# A nanobody against the helix and strand of a BolA-like protein

The target, a BolA-like protein, has this sequence: MSEPNVGRTAPAFAPTAAELEAALRDALAPQSLHVSDDSHQHAGHAGAREGGHYSVHLVSERFDGLSRLARHRLVYDAVASWMPRGIHALALTTLTPTEAARSTP

The starting binder is a nanobody of 119 residues: EVQLVESGGGVVQPGGSLRLSCAASGSISSDNIMAWYRQAPGKQRELVALIDDDGDTQSADSVKGRFTISRVNAKDTVYLQMNSLRPEDTALYYCYMLQLIGDILYSYWGQGTLVTVSS

Here is the predicted structure of the unmutated complex.
Amino acid sequence: MSEPNVGRTAPAFAPTAAELEAALRDALAPQSLHVSDDSHQHAGHAGAREGGHYSVHLVSERFDGLSRLARHRLVYDAVASWMPRGIHALALTTLTPTEAARSTP
Amino acid sequence: EVQLVESGGGVVQPGGSLRLSCAASGSISSDNIMAWYRQAPGKQRELVALIDDDGDTQSADSVKGRFTISRVNAKDTVYLQMNSLRPEDTALYYCYMLQLIGDILYSYWGQGTLVTVSS
Repeated sequence: MSEPNVGRTAPAFAPTAAELEAALRDALAPQSLHVSDDSHQHAGHAGAREGGHYSVHLVSERFDGLSRLARHRLVYDAVASWMPRGIHALALTTLTPTEAARSTP
Repeated sequence: EVQLVESGGGVVQPGGSLRLSCAASGSISSDNIMAWYRQAPGKQRELVALIDDDGDTQSADSVKGRFTISRVNAKDTVYLQMNSLRPEDTALYYCYMLQLIGDILYSYWGQGTLVTVSS
């Protein structure tokens, strides 16, 4: 493997989906949380060589009354320390319990 | 996409000073954090200092009082002023950006600029 990526992260190790899930649970205490590792789905994208791609589906009462931007900022503050650890992109879905219930058939 | 280009590294004597620059280009949102990390030979990459979009800063304890991170408002450039340099500050220094675009948080790294503190 080539040298071009040697300077991207010092850790040998991006977090697993489970490790990221545990950290988000500690930080945000959500009613529901799912993290998936989507890196294989982005293999042809320019970002694939820049680190891992993850999706986070997060349901929390803490989002009640918050705009989409405010919810994203709350998640952003919670995960900022994790992003340098081999995460390139983190796609966010942020719902209140009421919103999540409306999407249930 | 974002590119980060560092400059300002070099060889200095103990007690000397350097100023590092990082210029960001590409698709840059106003919701971003910029930071400097460093990696000495055989060590893990570590945070040196960060600055958010409001200008609030944090620094590692090992550099407090000696290094100052700054950015120019509305510009995508961050600086690290490094004073009272010590041999243990020798490392490859990396620029880092974390930004929010729509529903996605993105992180980006520069290629690094070498700082060597040696007589």

The site combines a helical stretch of the target, from R68 to M83, a loop carrying P84, I87 and H88, and a strand from A89 to L92. Numbering runs sequentially along each chain, with no antibody scheme. All the structures and binding effects we will discuss come from computer prediction, and none from the bench.

In the starting model, the binder's CDR3 runs alongside the target strand, with D103, L105 and S107 making backbone hydrogen bonds to target L92, L90 and H88. Binder D31 and D53 form salt bridges with target R73, and binder D103 forms one with target R68. We compare each mutant with the parent sequence, meaning the best design so far.

## The strand pairing and the neighbouring loops

We begin with D31I/D54E/I104V, which is predicted to be helpful and becomes the parent sequence. In CDR1, position 31 gives up its salt bridge with target R73 and packs against target L69 instead. In CDR2, E54 just reaches target R73, where the shorter aspartate had no steady partner. In CDR3, V104 keeps the contact with target A91 but loses A89. The new hydrophobic contact may outweigh the salt bridge, though we cannot divide the credit among three changes.

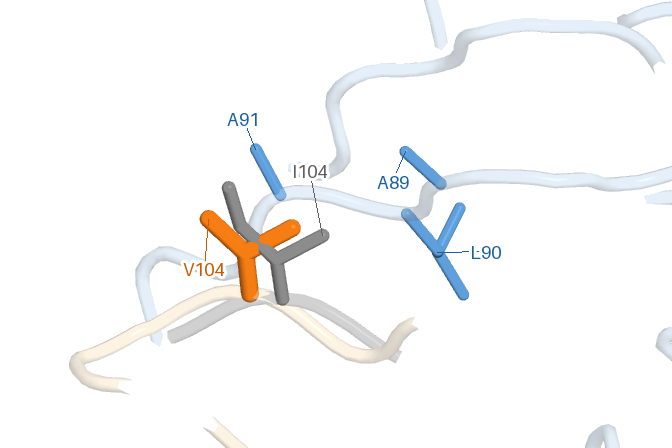
The binder change I104V beside target A89, L90 and A91, with the old side chain in gray, the new one in orange and target residues in blue. Each close-up shows one of several predicted models, with close polar atoms joined by dashes; the text goes by what most predictions agree on, which may be fewer bonds.

Y106L is predicted to be harmless, with no real gain, so the parent sequence stays. Leucine lies against target H88 and A89 just as tyrosine does. Apparently this CDR3 position can do its job without an aromatic ring or a hydroxyl.

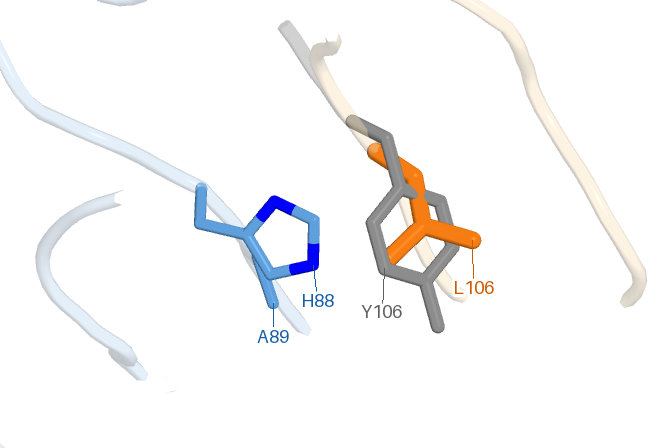
The binder change Y106L beside target H88 and A89.

One residue along, S107E is far inferior by the score. The parent's serine hydrogen bonds to the backbone of target I87, while its own backbone bonds to target H88. With glutamate, the model finds no binding arrangement it can trust. We have no new contacts to interpret, but a long, charged side chain plausibly fits badly where a small hydroxyl meets the target's main chain.

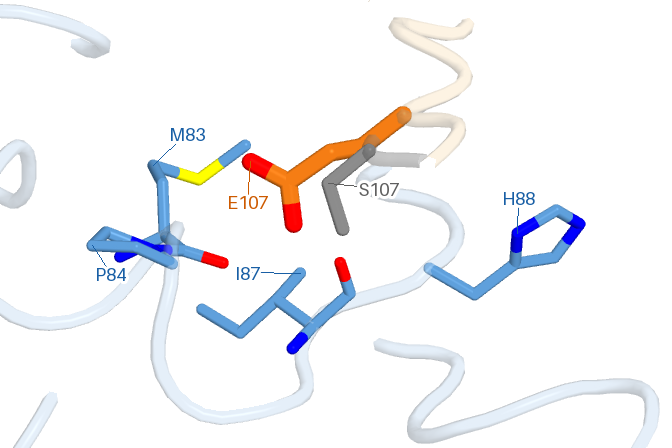
The binder change S107E beside target M83, P84, I87 and H88.

Over in CDR1, N32L scores level with the parent sequence and is not kept. Asparagine only grazes target Y76, whereas leucine packs against it. However, the binder shifts and its I31 comes off target L69, so one hydrophobic contact may simply be replacing another.

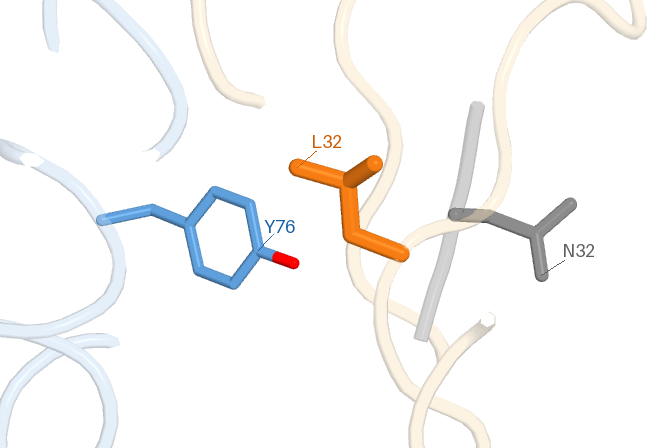
The binder change N32L beside target Y76.

D53Q/L98W/G102D is predicted to be harmful. Neutral Q53 loses the salt bridge with target R73. In CDR3, W98 packs against target Y76 and hydrogen bonds to it, but lacks leucine's contact with target M83. D102 has no steady partner, where glycine brushes target R68 and H72. The binder moves, and its V104 picks up target A89. Either the lost salt bridge or the lost methionine contact could account for the decline.

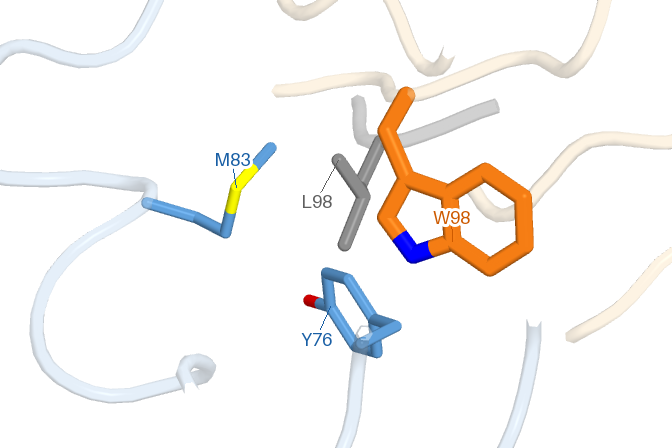
The binder change L98W beside target Y76 and M83.

With I31H/D103R/L105G, the predicted harm is large, and the binder adopts a different pose. H31 loses target L69. R103 puts a positive charge where aspartate paired with target R68, and it loses both the packing against target H72 and the backbone bond to L92. G105 has no side chain to set against target Y76, L90 and L92, and its backbone bond to L90 goes too. Much of the strand pairing is undone, though no single change can be blamed.

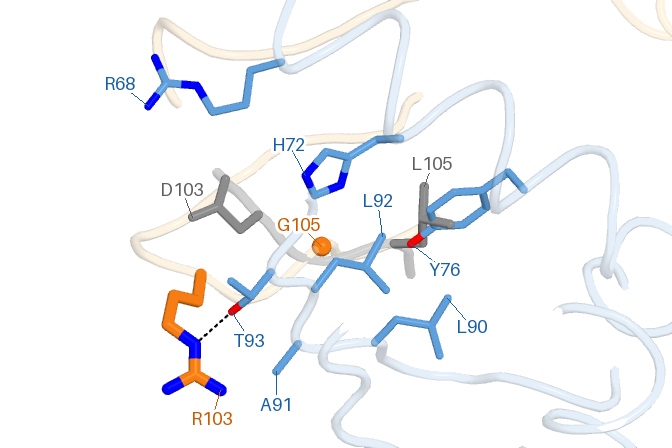
The binder changes L105G and D103R among target R68, H72, Y76, L90, A91 and L92.

G102S/S107A comes out inferior by the score. S102 makes no lasting contact. A107 keeps the backbone bonds to target H88 but has no hydroxyl to offer the backbone of target I87. As the pose shifts, binder L98 leaves target M83 and binder L105 leaves target L90. This suggests that the serine at 107 helps position CDR3, although the change at 102 may contribute.

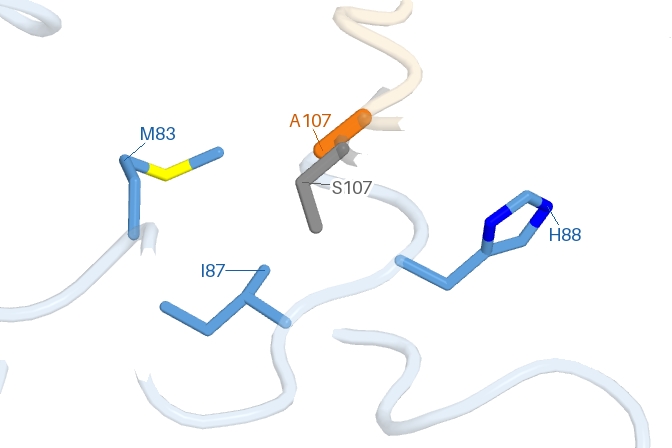
The binder change S107A beside target M83, I87 and H88.

## Where the helix meets the strand

L98F/G102A/L105F is predicted to be harmful. F98 touches the same target residues as leucine, Y76 and M83, and A102 only skims target H72. F105 keeps its predecessor's contacts and adds target H72, V75 and M83, with a shift in pose. The contacts alone do not explain the result. Perhaps the rings are awkward to accommodate, and touching more residues need not mean fitting better.

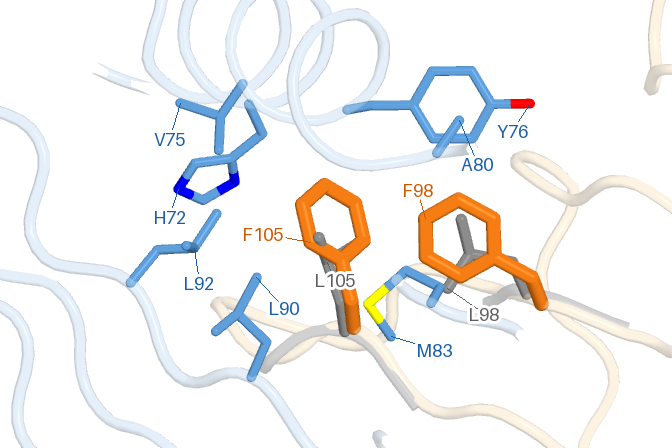
The binder changes L105F and L98F among target H72, V75, Y76, A80, M83, L90 and L92.

For S107D, the prediction is very harmful. Aspartate keeps the backbone bonds to target H88 and rests against M83, but loses the hydrogen bond to target I87. A carboxylate cannot donate a hydrogen bond as serine does, and it is a poor neighbour for methionine. The effects spread as the binder shifts: its D53 loses target R73, its L98 loses target M83, and its D103 comes off target H72.

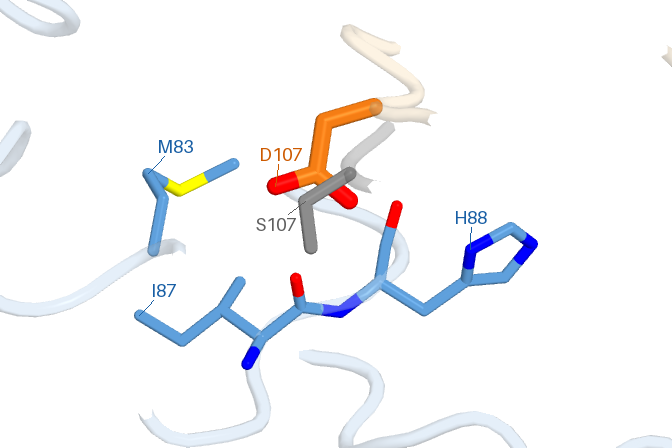
The binder change S107D beside target M83, I87 and H88.

D53Q/S107F falls far below the parent sequence by the score. Q53 again gives up target R73. F107 packs against target Y76, M83 and L90, but the hydrogen bonds to I87 and H88 are gone. In the shifted pose, binder Y37 and Y96 leave target P84 and binder I31 leaves target L69, while binder Y96 and W109 find target Y76 and M83. The new hydrophobic packing seems a poor substitute for what is lost.

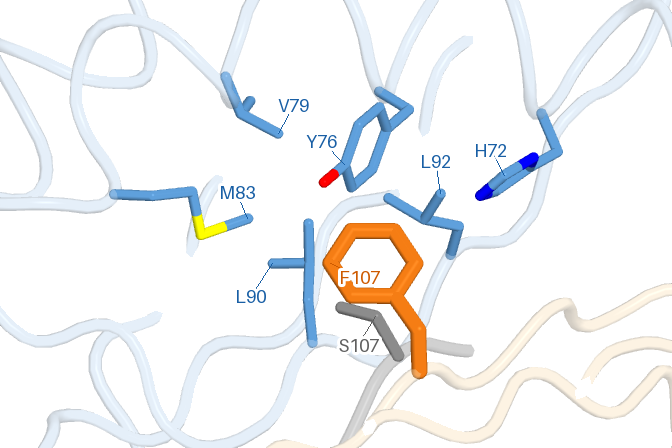
The binder change S107F near target Y76, M83 and L90, with the old binder laid onto the new pose.

L100F/G102P/V104L, all within CDR3, is predicted to be strongly harmful. F100 spreads from target H72 onto L69, R73 and Y76. P102 hardly touches target H72, and L104 still meets target A91. The pose shifts, giving binder S107 a further bond to the backbone of target H88, but binder L98 loses target M83 and binder D103 loses target H72. The bulky ring or the rigid proline might be distorting the loop.

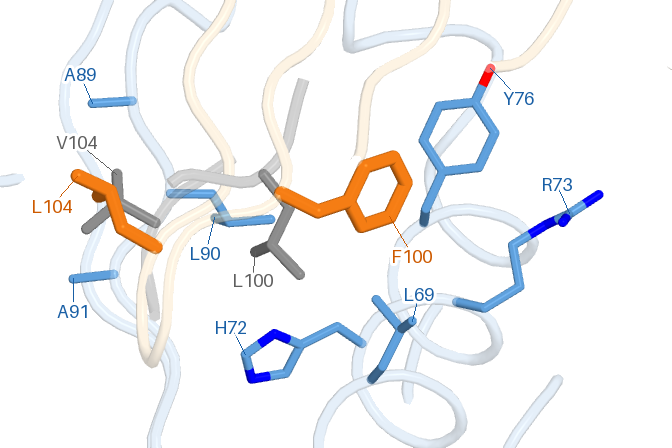
The binder changes L100F and V104L near target L69, H72, R73, Y76 and A91.

L105I is superior by the score, and we carry it forward. Isoleucine retains the backbone bond to target L90 and the packing against Y76, L90 and L92, and adds V75 and M83. As the binder settles, its I31 reaches target R73 and its L98 and L100 gain contacts with target Y76, although its Y106 leaves target H88. The two side chains are the same size, so shape is the likely cause. Branching next to the backbone suits a strand, and it may fit this hydrophobic groove better.

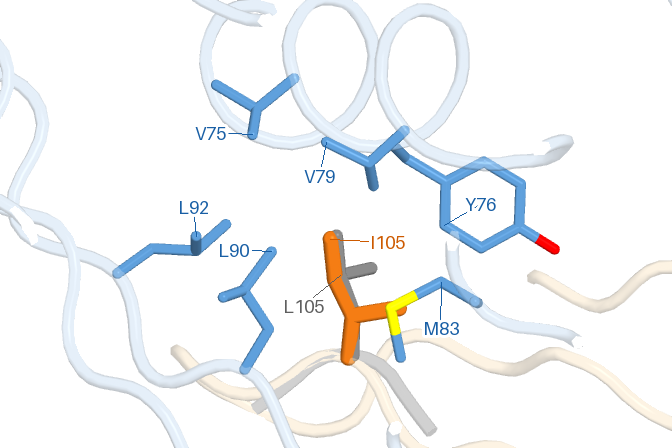
The binder change L105I among target V75, Y76, V79, M83, L90 and L92.

## The helix face and the CDR3 turn

I33T/Q99E is predicted to be helpful and joins the parent sequence. In CDR1, I33 packs against target Y76 and bonds to it through the backbone. Threonine keeps that bond and trades the packing for a side-chain hydrogen bond, with some movement of the binder. E99 in CDR3 only brushes target Y76, as glutamine does. A polar partner for the tyrosine is the visible explanation, but neither change is tested alone.

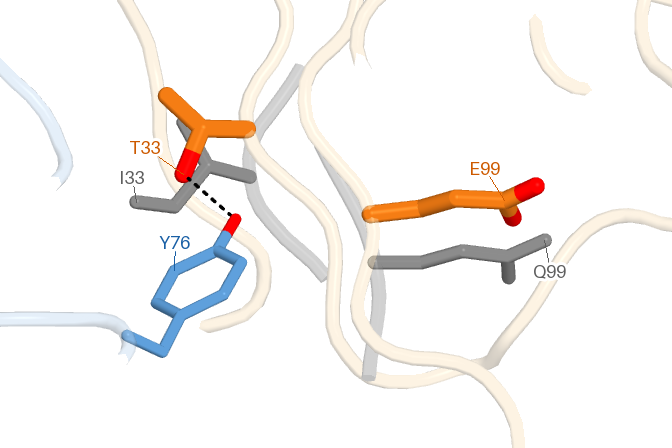
The binder changes I33T and Q99E beside target Y76.

I31D, which restores the starting residue, is inferior by the score. Isoleucine by now packs against target L69, R73 and Y76. Aspartate makes only glancing contact with L69 and R73, and the original salt bridge does not return. This isolates position 31: in the current design, the predictions prefer hydrophobic packing here, even beside an arginine.

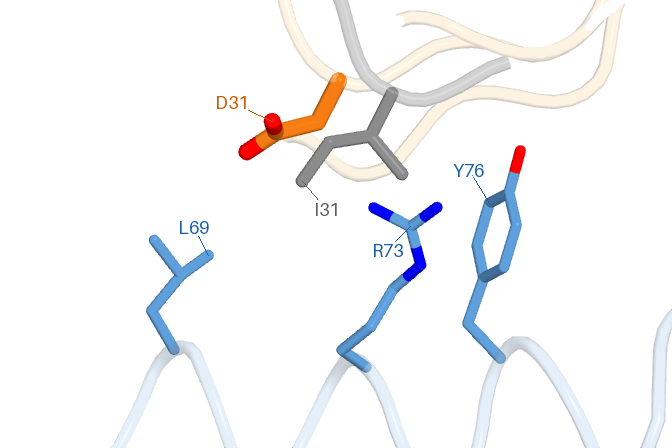
The binder change I31D beside target L69, R73 and Y76.

V104P is predicted to be severely harmful. Proline still packs against target A91, but the binder shifts. Its I31 loses target R73 and Y76, and its T33 loses the backbone bond to Y76. New contacts from binder L100 and I105 to target H72, and from binder Y106 to target H88, do not compensate. Position 104 lies between two residues that pair with the target strand, so proline's constrained backbone probably disturbs their geometry.

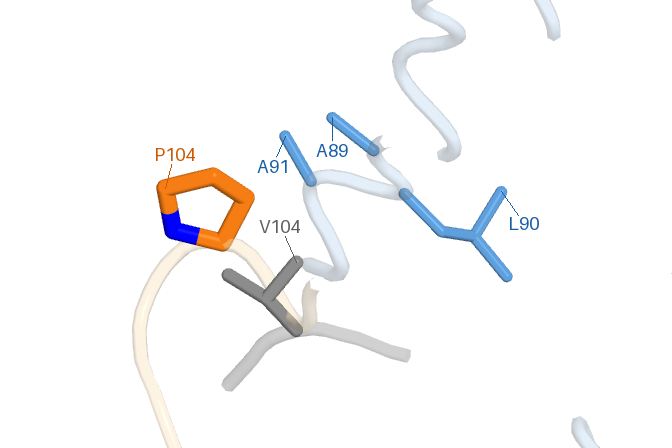
The binder change V104P beside target A89, L90 and A91.

By the score, G102R is harmless but no improvement, and the parent sequence keeps its glycine. Where glycine scarcely touches target H72, arginine forms a hydrogen bond to it involving the backbone. Position 102 evidently has room for a long side chain, so we should not blame the earlier combinations simply on losing this glycine.

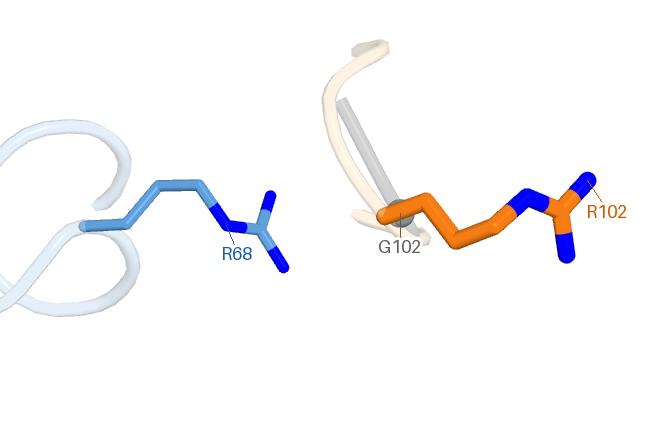
The binder change G102R near target R68.

N32D/L100M/V104N is much inferior by the score. D32 gains a salt bridge with target R73, but M100 moves from target H72 and Y76 to L69, and polar N104 barely reaches target L90 and A91. In the shifted pose, binder W109 meets target M83, while binder I31 loses all its packing against the helix. The new salt bridge appears unable to offset so much lost hydrophobic contact.

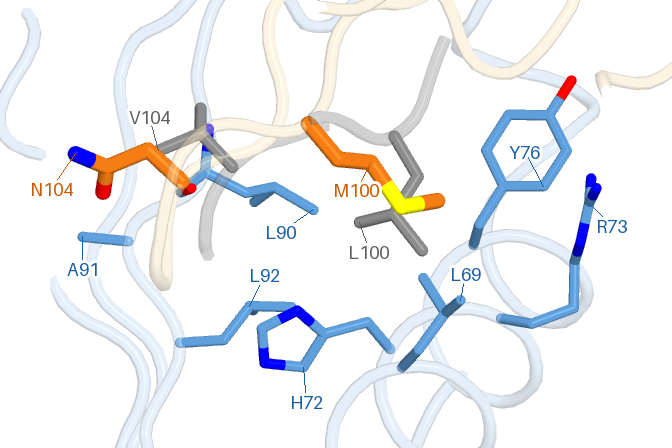
The binder changes L100M and V104N near target L69, H72, R73, Y76, L90 and A91.

I31L/N32D/Y106S is predicted to do great harm. Neither L31 nor D32 holds a steady contact, and S106 only grazes target H88 and A89, where tyrosine packs against A89. The binder shifts, its T33 loses both hydrogen bonds to target Y76, and its D53 loses target R73. CDR1 has largely let go of the helix, though we cannot say which change is responsible.

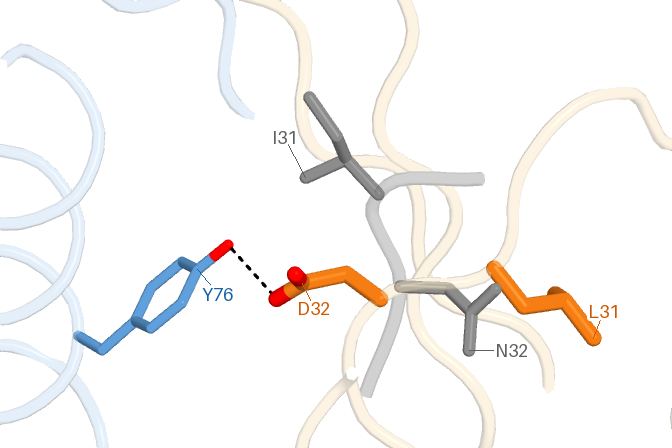
The binder changes I31L and N32D near target Y76, with the old binder laid onto the new pose.

## What the target asks of a binder

The best design carries D31I/I33T/D54E/Q99E/I104V/L105I. It is far superior to the start by the score, and its interface is predicted with confidence.

Its sequence is: EVQLVESGGGVVQPGGSLRLSCAASGSISSINTMAWYRQAPGKQRELVALIDDEGDTQSADSVKGRFTISRVNAKDTVYLQMNSLRPEDTALYYCYMLELIGDVIYSYWGQGTLVTVSS

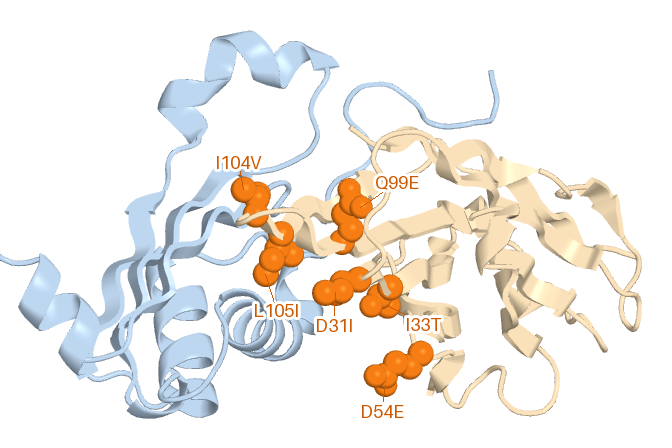
The final complex, with the target in pale blue, the binder in pale orange and the side chains that differ from the start as orange spheres.

The predictions favor a CDR3 that pairs with the target's strand through the backbones of binder positions 103, 105 and 107. At 103, the best design keeps aspartate opposite target R68. At 105, isoleucine does better than leucine in the groove lined by target V75, Y76, M83, L90 and L92. At 107, no replacement tried matches serine, whose small hydroxyl bonds to the backbone of target I87.

Along the helix, the favored arrangement surrounds target Y76 with isoleucine at binder position 31, leucines at 98 and 100, and a hydrogen-bonding threonine at 33. Binder D53 pairs with target R73, V104 covers target A91, and Y37, Y96 and W109 rest against target P84. There is some freedom, since leucine at 32 or 106 and arginine at 102 are each predicted to be harmless.

The predictions argue against acidic residues at binder position 107, aspartate at 31 and proline at 104. Large aromatics at 98, 100, 105 and 107 also fare poorly, though they appear only in combinations. Above all, a new contact tends not to pay in these models when it displaces the strand pairing or pulls CDR1 off the helix.